Student: The target is NrdH-redoxin from Planctomycetota: MKVVLYSRKGCHLCENAEEMLLFHHPAAVTVDIDTAIELKQLYSLRVPVLVIDEQVALEGNFQEHEIVRCLKTLAK

The starting antibody Fv, with heavy (HC) and light (LC) chains each numbered sequentially, is: VH: DVQLQESGPSLVKPSQTLSLTCSVTGDSITSDLWSWIRKFPGNRLEYMGYVSNRGSTNYNPSLKSRISITRDTSKNQYYLDLNSVTTEDTATYYCANKNFNYWGQGTLVTVSA VL: DIVLTQSPATLSVTPGNSVSLSCRASQSVGDDVHWYQQKSHESPRLLIKYANILESGIPSRFRGRGRGTRFRLSINSVETEDFGMYFCQQTGFFPPTFGGGTKLEIK

Tutor: Every structure and outcome we discuss is computed, and none reflects a measured affinity.

Student: The first round puts arginine in place of HC Tyr50, lysine in place of HC Ser56 and glutamate in place of LC Asp32. Is predicted binding enhanced?

Tutor: No, diminished, and the variant has no reliable pose. In CDR-H2, Tyr50 lay against target Leu45 and Arg46 and hydrogen-bonded to Glu59, which Ser56 also touched. Asp32, in CDR-L1, formed salt bridges with target Arg8 and Lys40. Any of the three changes could be responsible, and we keep the starting design.

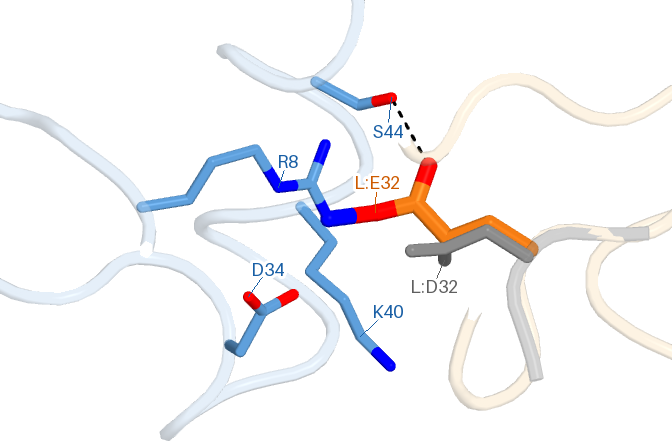
Glutamate in place of LC Asp32, with the old side chain gray, the new one orange, and target Arg8, Asp34, Lys40 and Ser44 blue. Only one of the repeated predictions is pictured each time, with dashes for its possible hydrogen bonds; a bond that most other predictions lack is treated as absent in the text.

Student: With arginine in place of both HC Asn58 and HC Lys98, is the variant expected to bind less well?

Tutor: Yes, weaker binding is predicted. Asn58, in CDR-H2, only grazed target Leu45 and Gly60, while Lys98, in CDR-H3, rested on Gln41. The variant's placement is too uncertain for contacts to explain the loss, and neither change is kept.

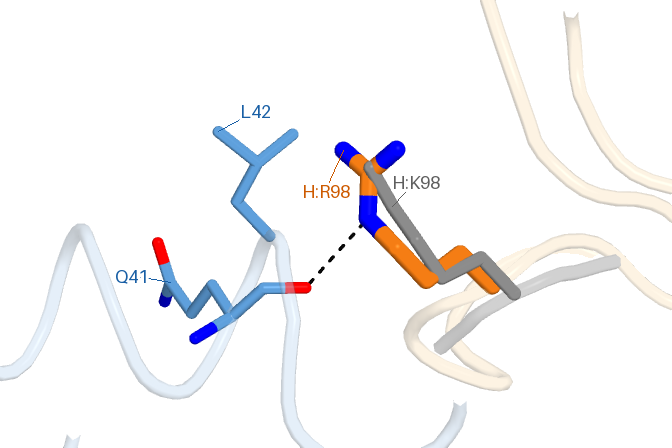
Arginine in place of HC Lys98, near target Gln41 and Leu42.

Student: Should tyrosine in place of HC Arg54, arginine in place of HC Lys98 and asparagine in place of LC Asp32 count as a predicted gain?

Tutor: Yes, and this becomes the running best. Tyr54, in CDR-H2, still lies against target Val56, though without arginine's backbone hydrogen bond. Arg98 bonds to the backbone of target Gln41 and touches Leu42. Asn32 trades two salt bridges for hydrogen bonds to target Arg8 and Asp34. That may relieve the old aspartate's repulsion from Asp34, but no single change can take the credit.

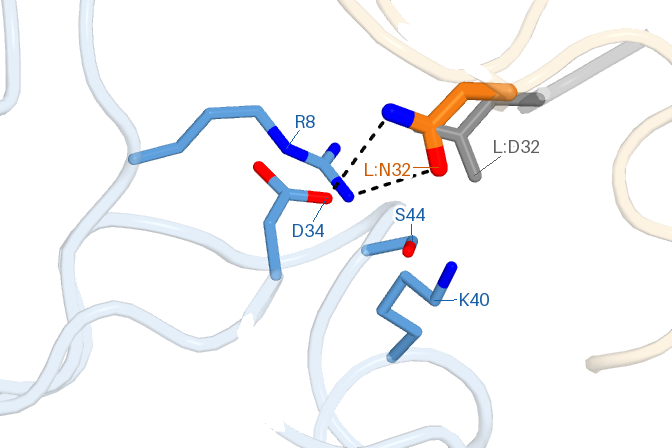
Asparagine in place of LC Asp32, among target Arg8, Asp34, Lys40 and Ser44.

Student: Does glutamine in place of HC Arg98 bring stronger predicted binding?

Tutor: No, it roughly matches the running best, so arginine stays. Glutamine preserves the contacts with target Gln41 and Leu42 and adds a hydrogen bond to the Leu42 backbone. A positive charge seems unnecessary here.

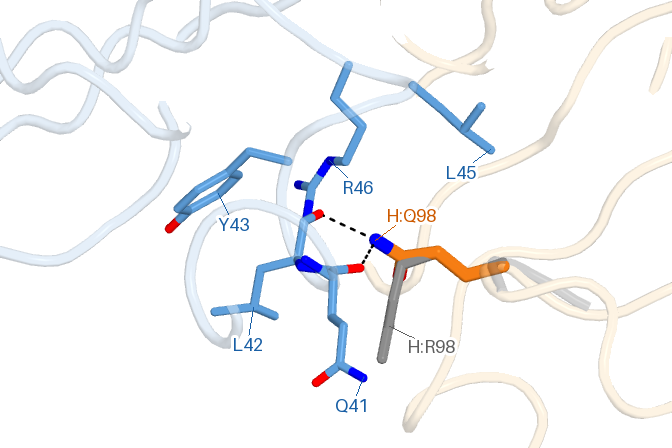
Glutamine in place of HC Arg98, beside target Gln41 and Leu42.

Student: Is modelled binding enhanced by tyrosine in place of LC Asp31?

Tutor: No, greatly diminished, so Asp31 stays. This CDR-L1 residue forms a salt bridge with target Lys40, despite lying near the like-charged Asp34. Tyrosine is bulkier and cannot supply that charge, which may explain the loss, although no dependable pose shows where it goes.

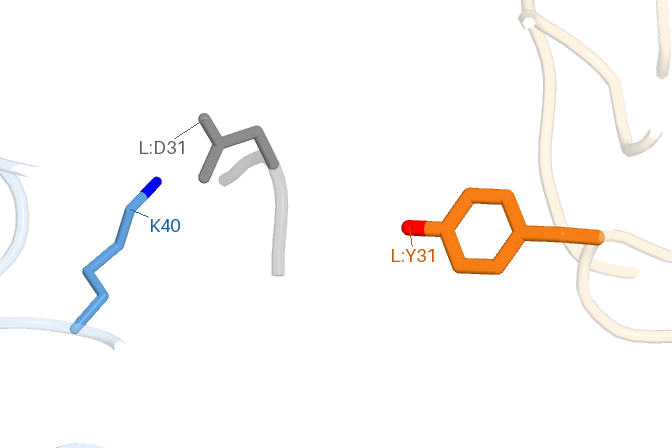
Tyrosine in place of LC Asp31, overlaid on the earlier design's pose near target Lys40.

Student: Is the variant with aspartate in place of both HC Asn53 and LC Gly92 expected to bind less well?

Tutor: No, better binding is expected, and both carry forward. In CDR-H2, a glancing contact with target Arg46 becomes a salt bridge. In CDR-L3, Asp92 keeps glycine's backbone hydrogen bond to target Arg8 and adds a salt bridge to it. Together these pairings seem to outweigh Asp92's closeness to target Asp34 and two lost hydrogen bonds, from HC Arg98 to target Gln41 and from LC Asn32 to target Arg8.

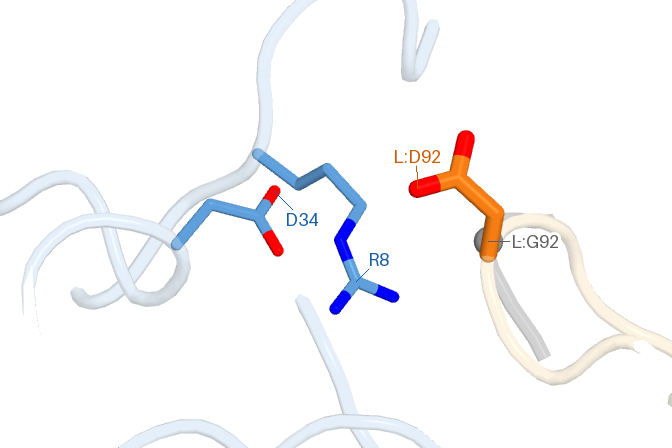
Aspartate in place of LC Gly92, near target Arg8 and Asp34.

Student: Is arginine in place of LC Asn32 predicted to be a gain-of-binding change?

Tutor: No, it is a large predicted loss, and we discard it. Asn32 now hydrogen-bonds to target Asp34 and Lys40, as an amide can both donate and accept. Arginine gives no trustworthy pose; perhaps it is too long and too positive for a spot flanked by target Arg8 and Lys40.

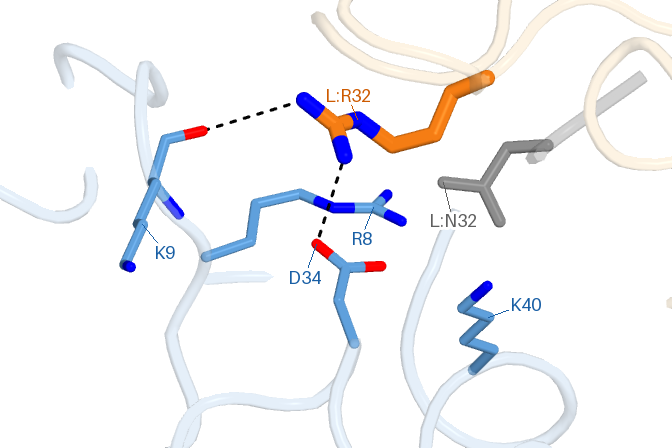
Arginine in place of LC Asn32, with target Arg8, Lys9, Asp34 and Lys40.

Student: Does arginine in place of HC Asn58, on its own, strengthen predicted binding?

Tutor: Yes, stronger binding is predicted, giving a new running best. Where asparagine hardly reached the target, arginine hydrogen-bonds to the backbone of Leu45 and Val47 and rests on Gly60. HC Arg98 also regains its bond to target Gln41. Arginine's length and hydrogen-bond donors appear to suit this exposed backbone. Both arginines featured in the second round's loss, so the surrounding sequence seems to matter.

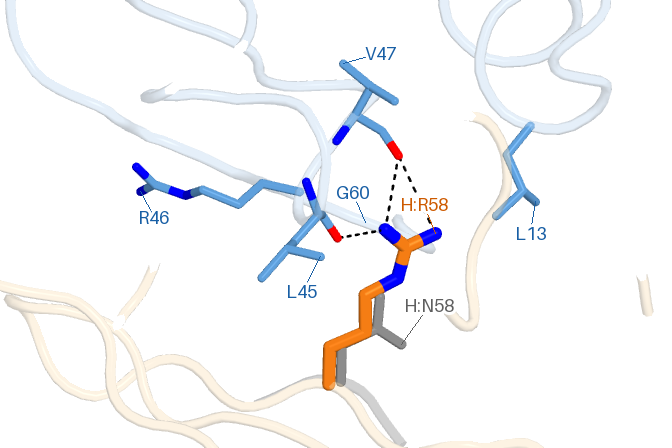
Arginine in place of HC Asn58, near target Leu45, Val47 and Gly60.

Student: On this background, is predicted binding enhanced by glutamine in place of HC Arg98?

Tutor: Yes, enhanced, and glutamine is adopted. As before, it bonds to the backbones of both target Gln41 and Leu42, where arginine bonds only to Gln41. The extra bond may help, but these contacts don't explain why the same change was neutral earlier.

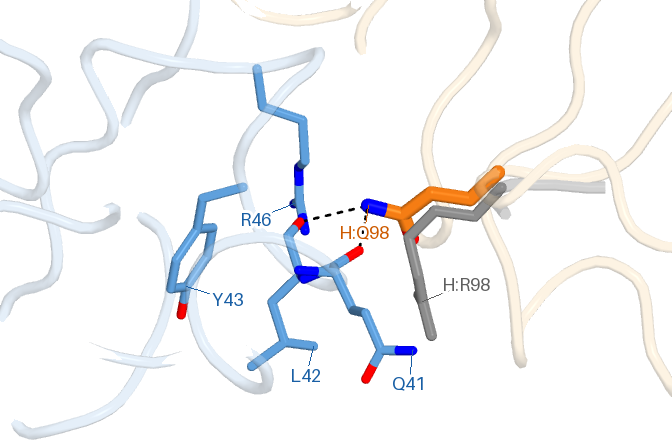
Glutamine in place of HC Arg98, with target Gln41, Leu42, Tyr43 and Arg46.

Student: Is weaker binding expected with threonine in place of HC Ser56?

Tutor: No, comparable binding is predicted. Both small hydroxyl side chains sit against target Glu59, and the added methyl finds no new partner. Serine remains.

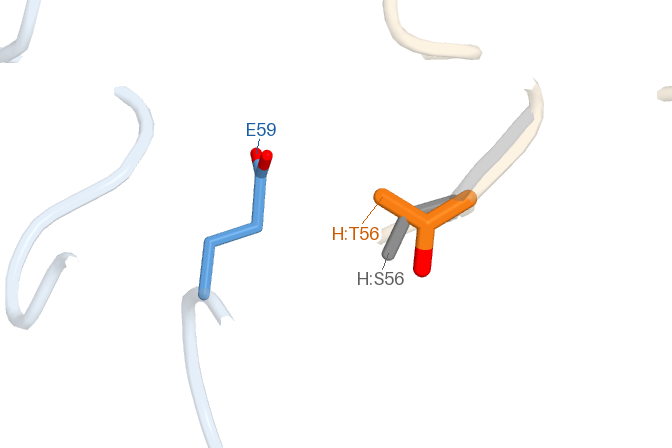
Threonine in place of HC Ser56, beside target Glu59.

Student: Take glutamine in place of LC Asn32, leucine in place of LC Ile53 and asparagine in place of LC Thr91. Is that a predicted gain?

Tutor: No, it is predicted to lose binding, and all three are dropped. Gln32 still bonds to target Asp34 but exchanges Lys40 for Arg8. Leu53, in CDR-L2, skims target Ile37 as isoleucine did, and Asn91, in CDR-L3, retains the backbone bond to target Arg8. With so much preserved, the cause is unclear.

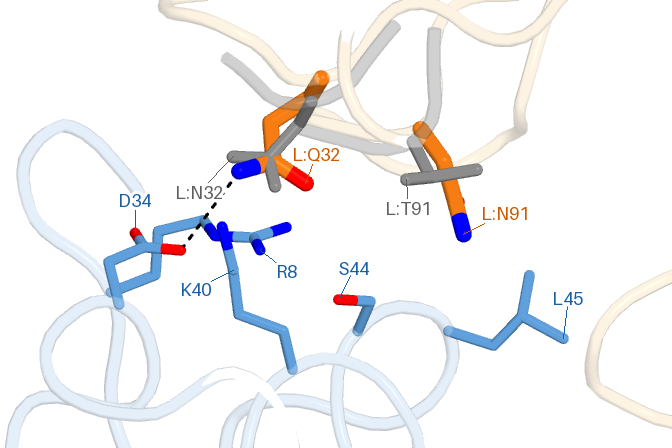
Glutamine in place of LC Asn32 and asparagine in place of LC Thr91, near target Arg8, Asp34 and Lys40.

Student: Do proline in place of LC Asp31 and arginine in place of LC Ile53 bring stronger computed binding?

Tutor: No, computed binding weakens, so neither is kept. Arg53 makes fuller contact with target Ile37, but Pro31 only brushes target Lys40. The missing salt bridge is a plausible cause, consistent with the tyrosine result, though the arginine could also contribute.

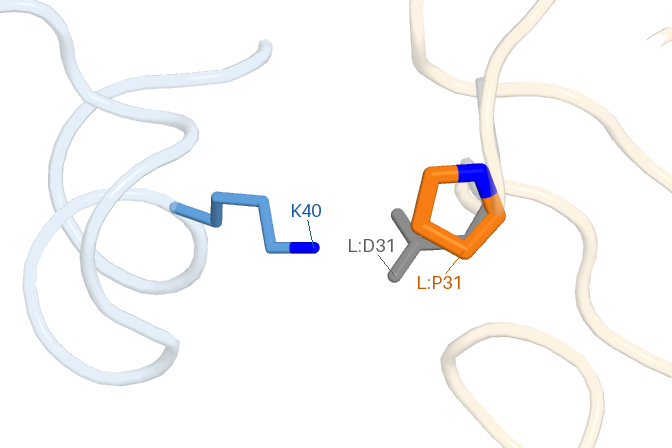
Proline in place of LC Asp31, near target Lys40.

Student: Is predicted binding enhanced by leucine in place of LC Tyr50?

Tutor: No, essentially unaltered, and tyrosine stays. This CDR-L2 ring covers target Ile37, Lys40 and Gln41. Leucine keeps the first two, while LC Asn32 shifts a hydrogen bond from target Lys40 to Arg8. Nonpolar contact seems sufficient here, even without a ring.

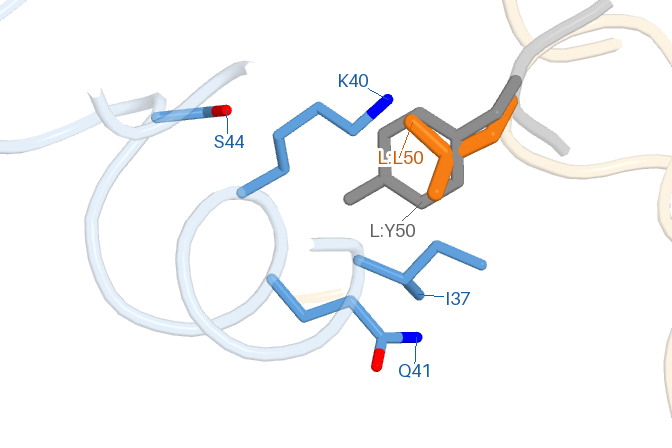
Leucine in place of LC Tyr50, against target Ile37, Lys40, Gln41 and Ser44.

Student: Is weaker binding predicted with asparagine in place of HC Arg58 and aspartate in place of LC Asn32?

Tutor: Yes, much weaker binding is predicted, and we keep neither reversion. Asn58 gives up the backbone bonds to target Leu45 and Val47. Asp32 recovers salt bridges with target Arg8 and Lys40, but brings negative charge close to Asp34, where LC Asp92 already sits. Either change may hurt, and the extra salt bridges don't rescue the pair.

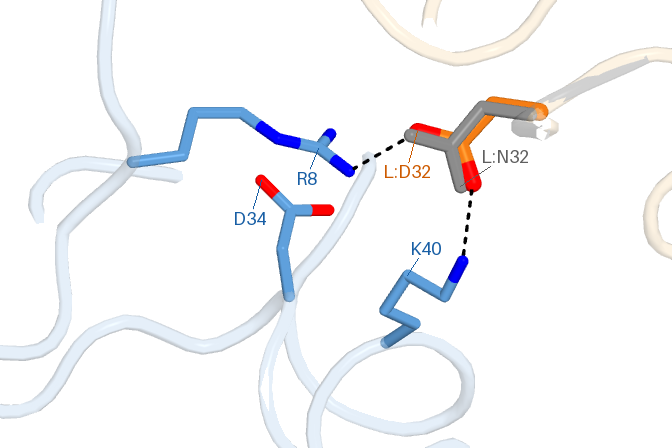
Aspartate in place of LC Asn32, among target Arg8, Asp34 and Lys40.

Student: Should glutamate in place of HC Phe100 be considered a gain in modelled binding?

Tutor: No, it is a loss, so phenylalanine stays. This CDR-H3 ring lies against target Leu45, whereas glutamate makes no lasting contact. HC Tyr47 now meets Leu45, apparently without compensating. A charged group is probably a poor partner for that hydrophobic side chain.

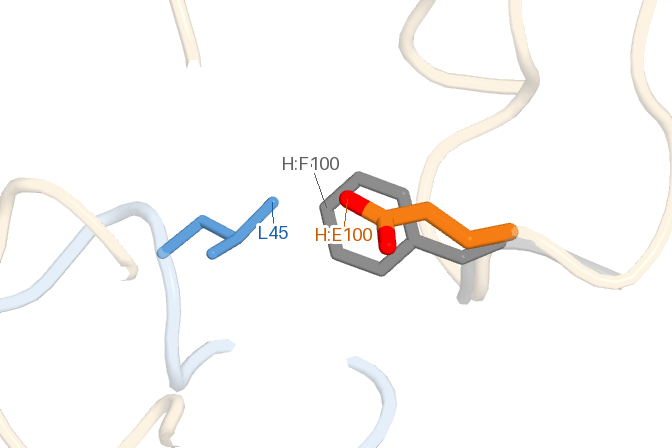
Glutamate in place of HC Phe100, near target Leu45.

Student: Do asparagine in place of HC Arg58 and leucine in place of LC Asp31 strengthen predicted binding?

Tutor: No, it weakens, and the running best stands. Asn58 merely grazes target Leu45 and Gly60, and Leu31 scarcely reaches target Lys40. The backbone bonds and a salt bridge vanish together, so their costs can't be separated.

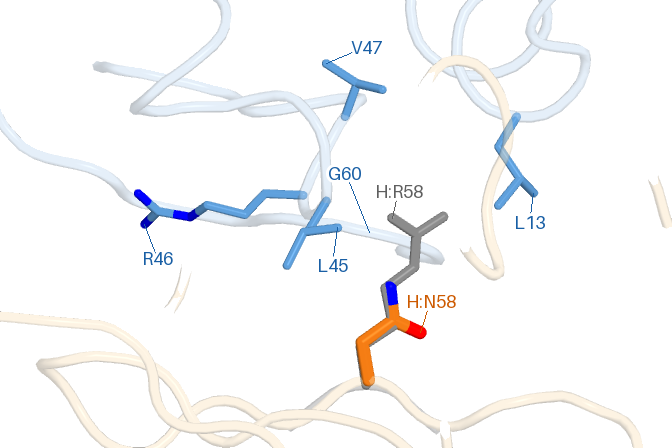
Asparagine in place of HC Arg58, near target Leu45, Val47 and Gly60.

Student: Is computed binding enhanced by aspartate in place of HC Arg58?

Tutor: No, sharply diminished, so arginine remains. Aspartate holds no steady contact, and HC Tyr50 loses its packing against target Arg46 and Glu59. A short, negative side chain cannot donate hydrogen bonds to backbone carbonyls, which may be why it fares so poorly.

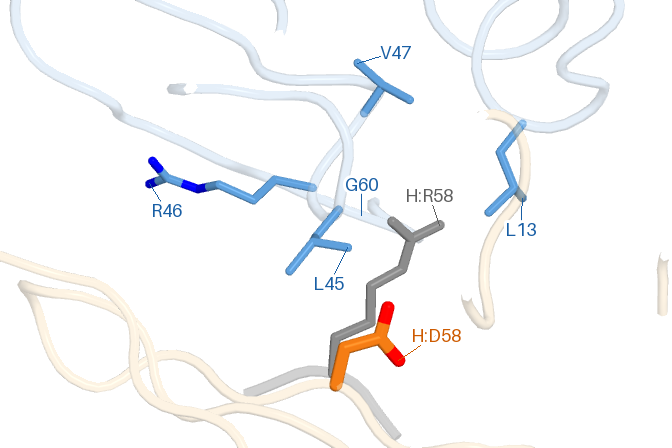
Aspartate in place of HC Arg58, near target Leu45, Arg46, Val47 and Gly60.

Student: Is the variant with threonine in place of HC Tyr54 and glycine in place of LC Phe93 expected to bind less well?

Tutor: No, comparable binding is expected, and neither is adopted. Tyr54 lay against target Val56 and Glu59 and hydrogen-bonded to the latter; threonine just skims Glu59, and HC Tyr50 loses its packing there too. Gly93, in CDR-L3, gives up only a faint contact with target Gly10. Both rings seem dispensable, at least when changed together.

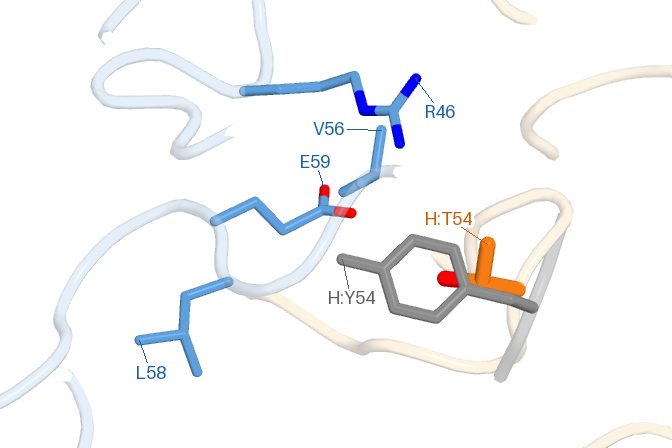
Threonine in place of HC Tyr54, near target Val56, Leu58 and Glu59.

Student: Which design is best overall?

Tutor: The one from round nine, with HC Asp53, Tyr54, Arg58 and Gln98, and LC Asn32 and Asp92. Its modelled interface is confident, and it is predicted to bind far better than the start.

Its sequence is: VH: DVQLQESGPSLVKPSQTLSLTCSVTGDSITSDLWSWIRKFPGNRLEYMGYVSDYGSTRYNPSLKSRISITRDTSKNQYYLDLNSVTTEDTATYYCANQNFNYWGQGTLVTVSA VL: DIVLTQSPATLSVTPGNSVSLSCRASQSVGDNVHWYQQKSHESPRLLIKYANILESGIPSRFRGRGRGTRFRLSINSVETEDFGMYFCQQTDFFPPTFGGGTKLEIK

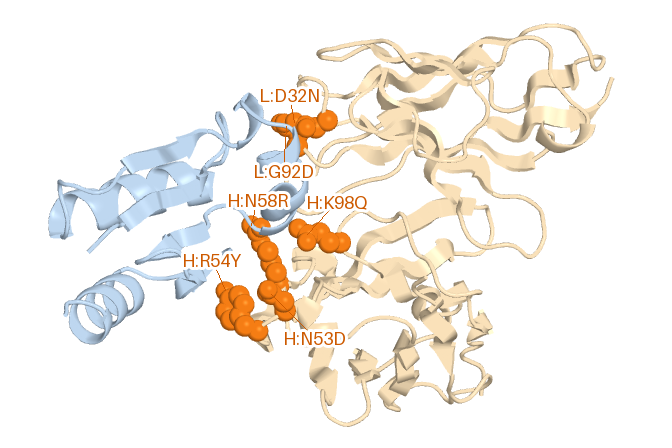
The whole final complex, with the target pale blue, the binder pale orange and side chains that differ from the start as orange spheres.

Student: So what does this target want from a binder?

Tutor: The predictions favor hydrophobic cover for target Leu45, supplied by HC Phe100, HC Tyr50 and LC Pro96. They also favor hydrogen-bond donors that reach the target's backbone: arginine at HC 58 for target Leu45 and Val47, and glutamine at HC 98 for target Gln41 and Leu42.

Acidic side chains suit the target's basic ones, with LC Asp31 facing Lys40, LC Asp92 facing Arg8 and HC Asp53 facing Arg46, although the last two were only tried together. At LC 32, where target Asp34 lies among positive charges, small, neutral asparagine is preferred. HC 54, HC 56, LC 50 and LC 93 tolerate the particular changes that proved neutral.

The predictions argue against acids at HC 58 or HC 100, arginine at LC 32, and giving up the aspartate at LC 31.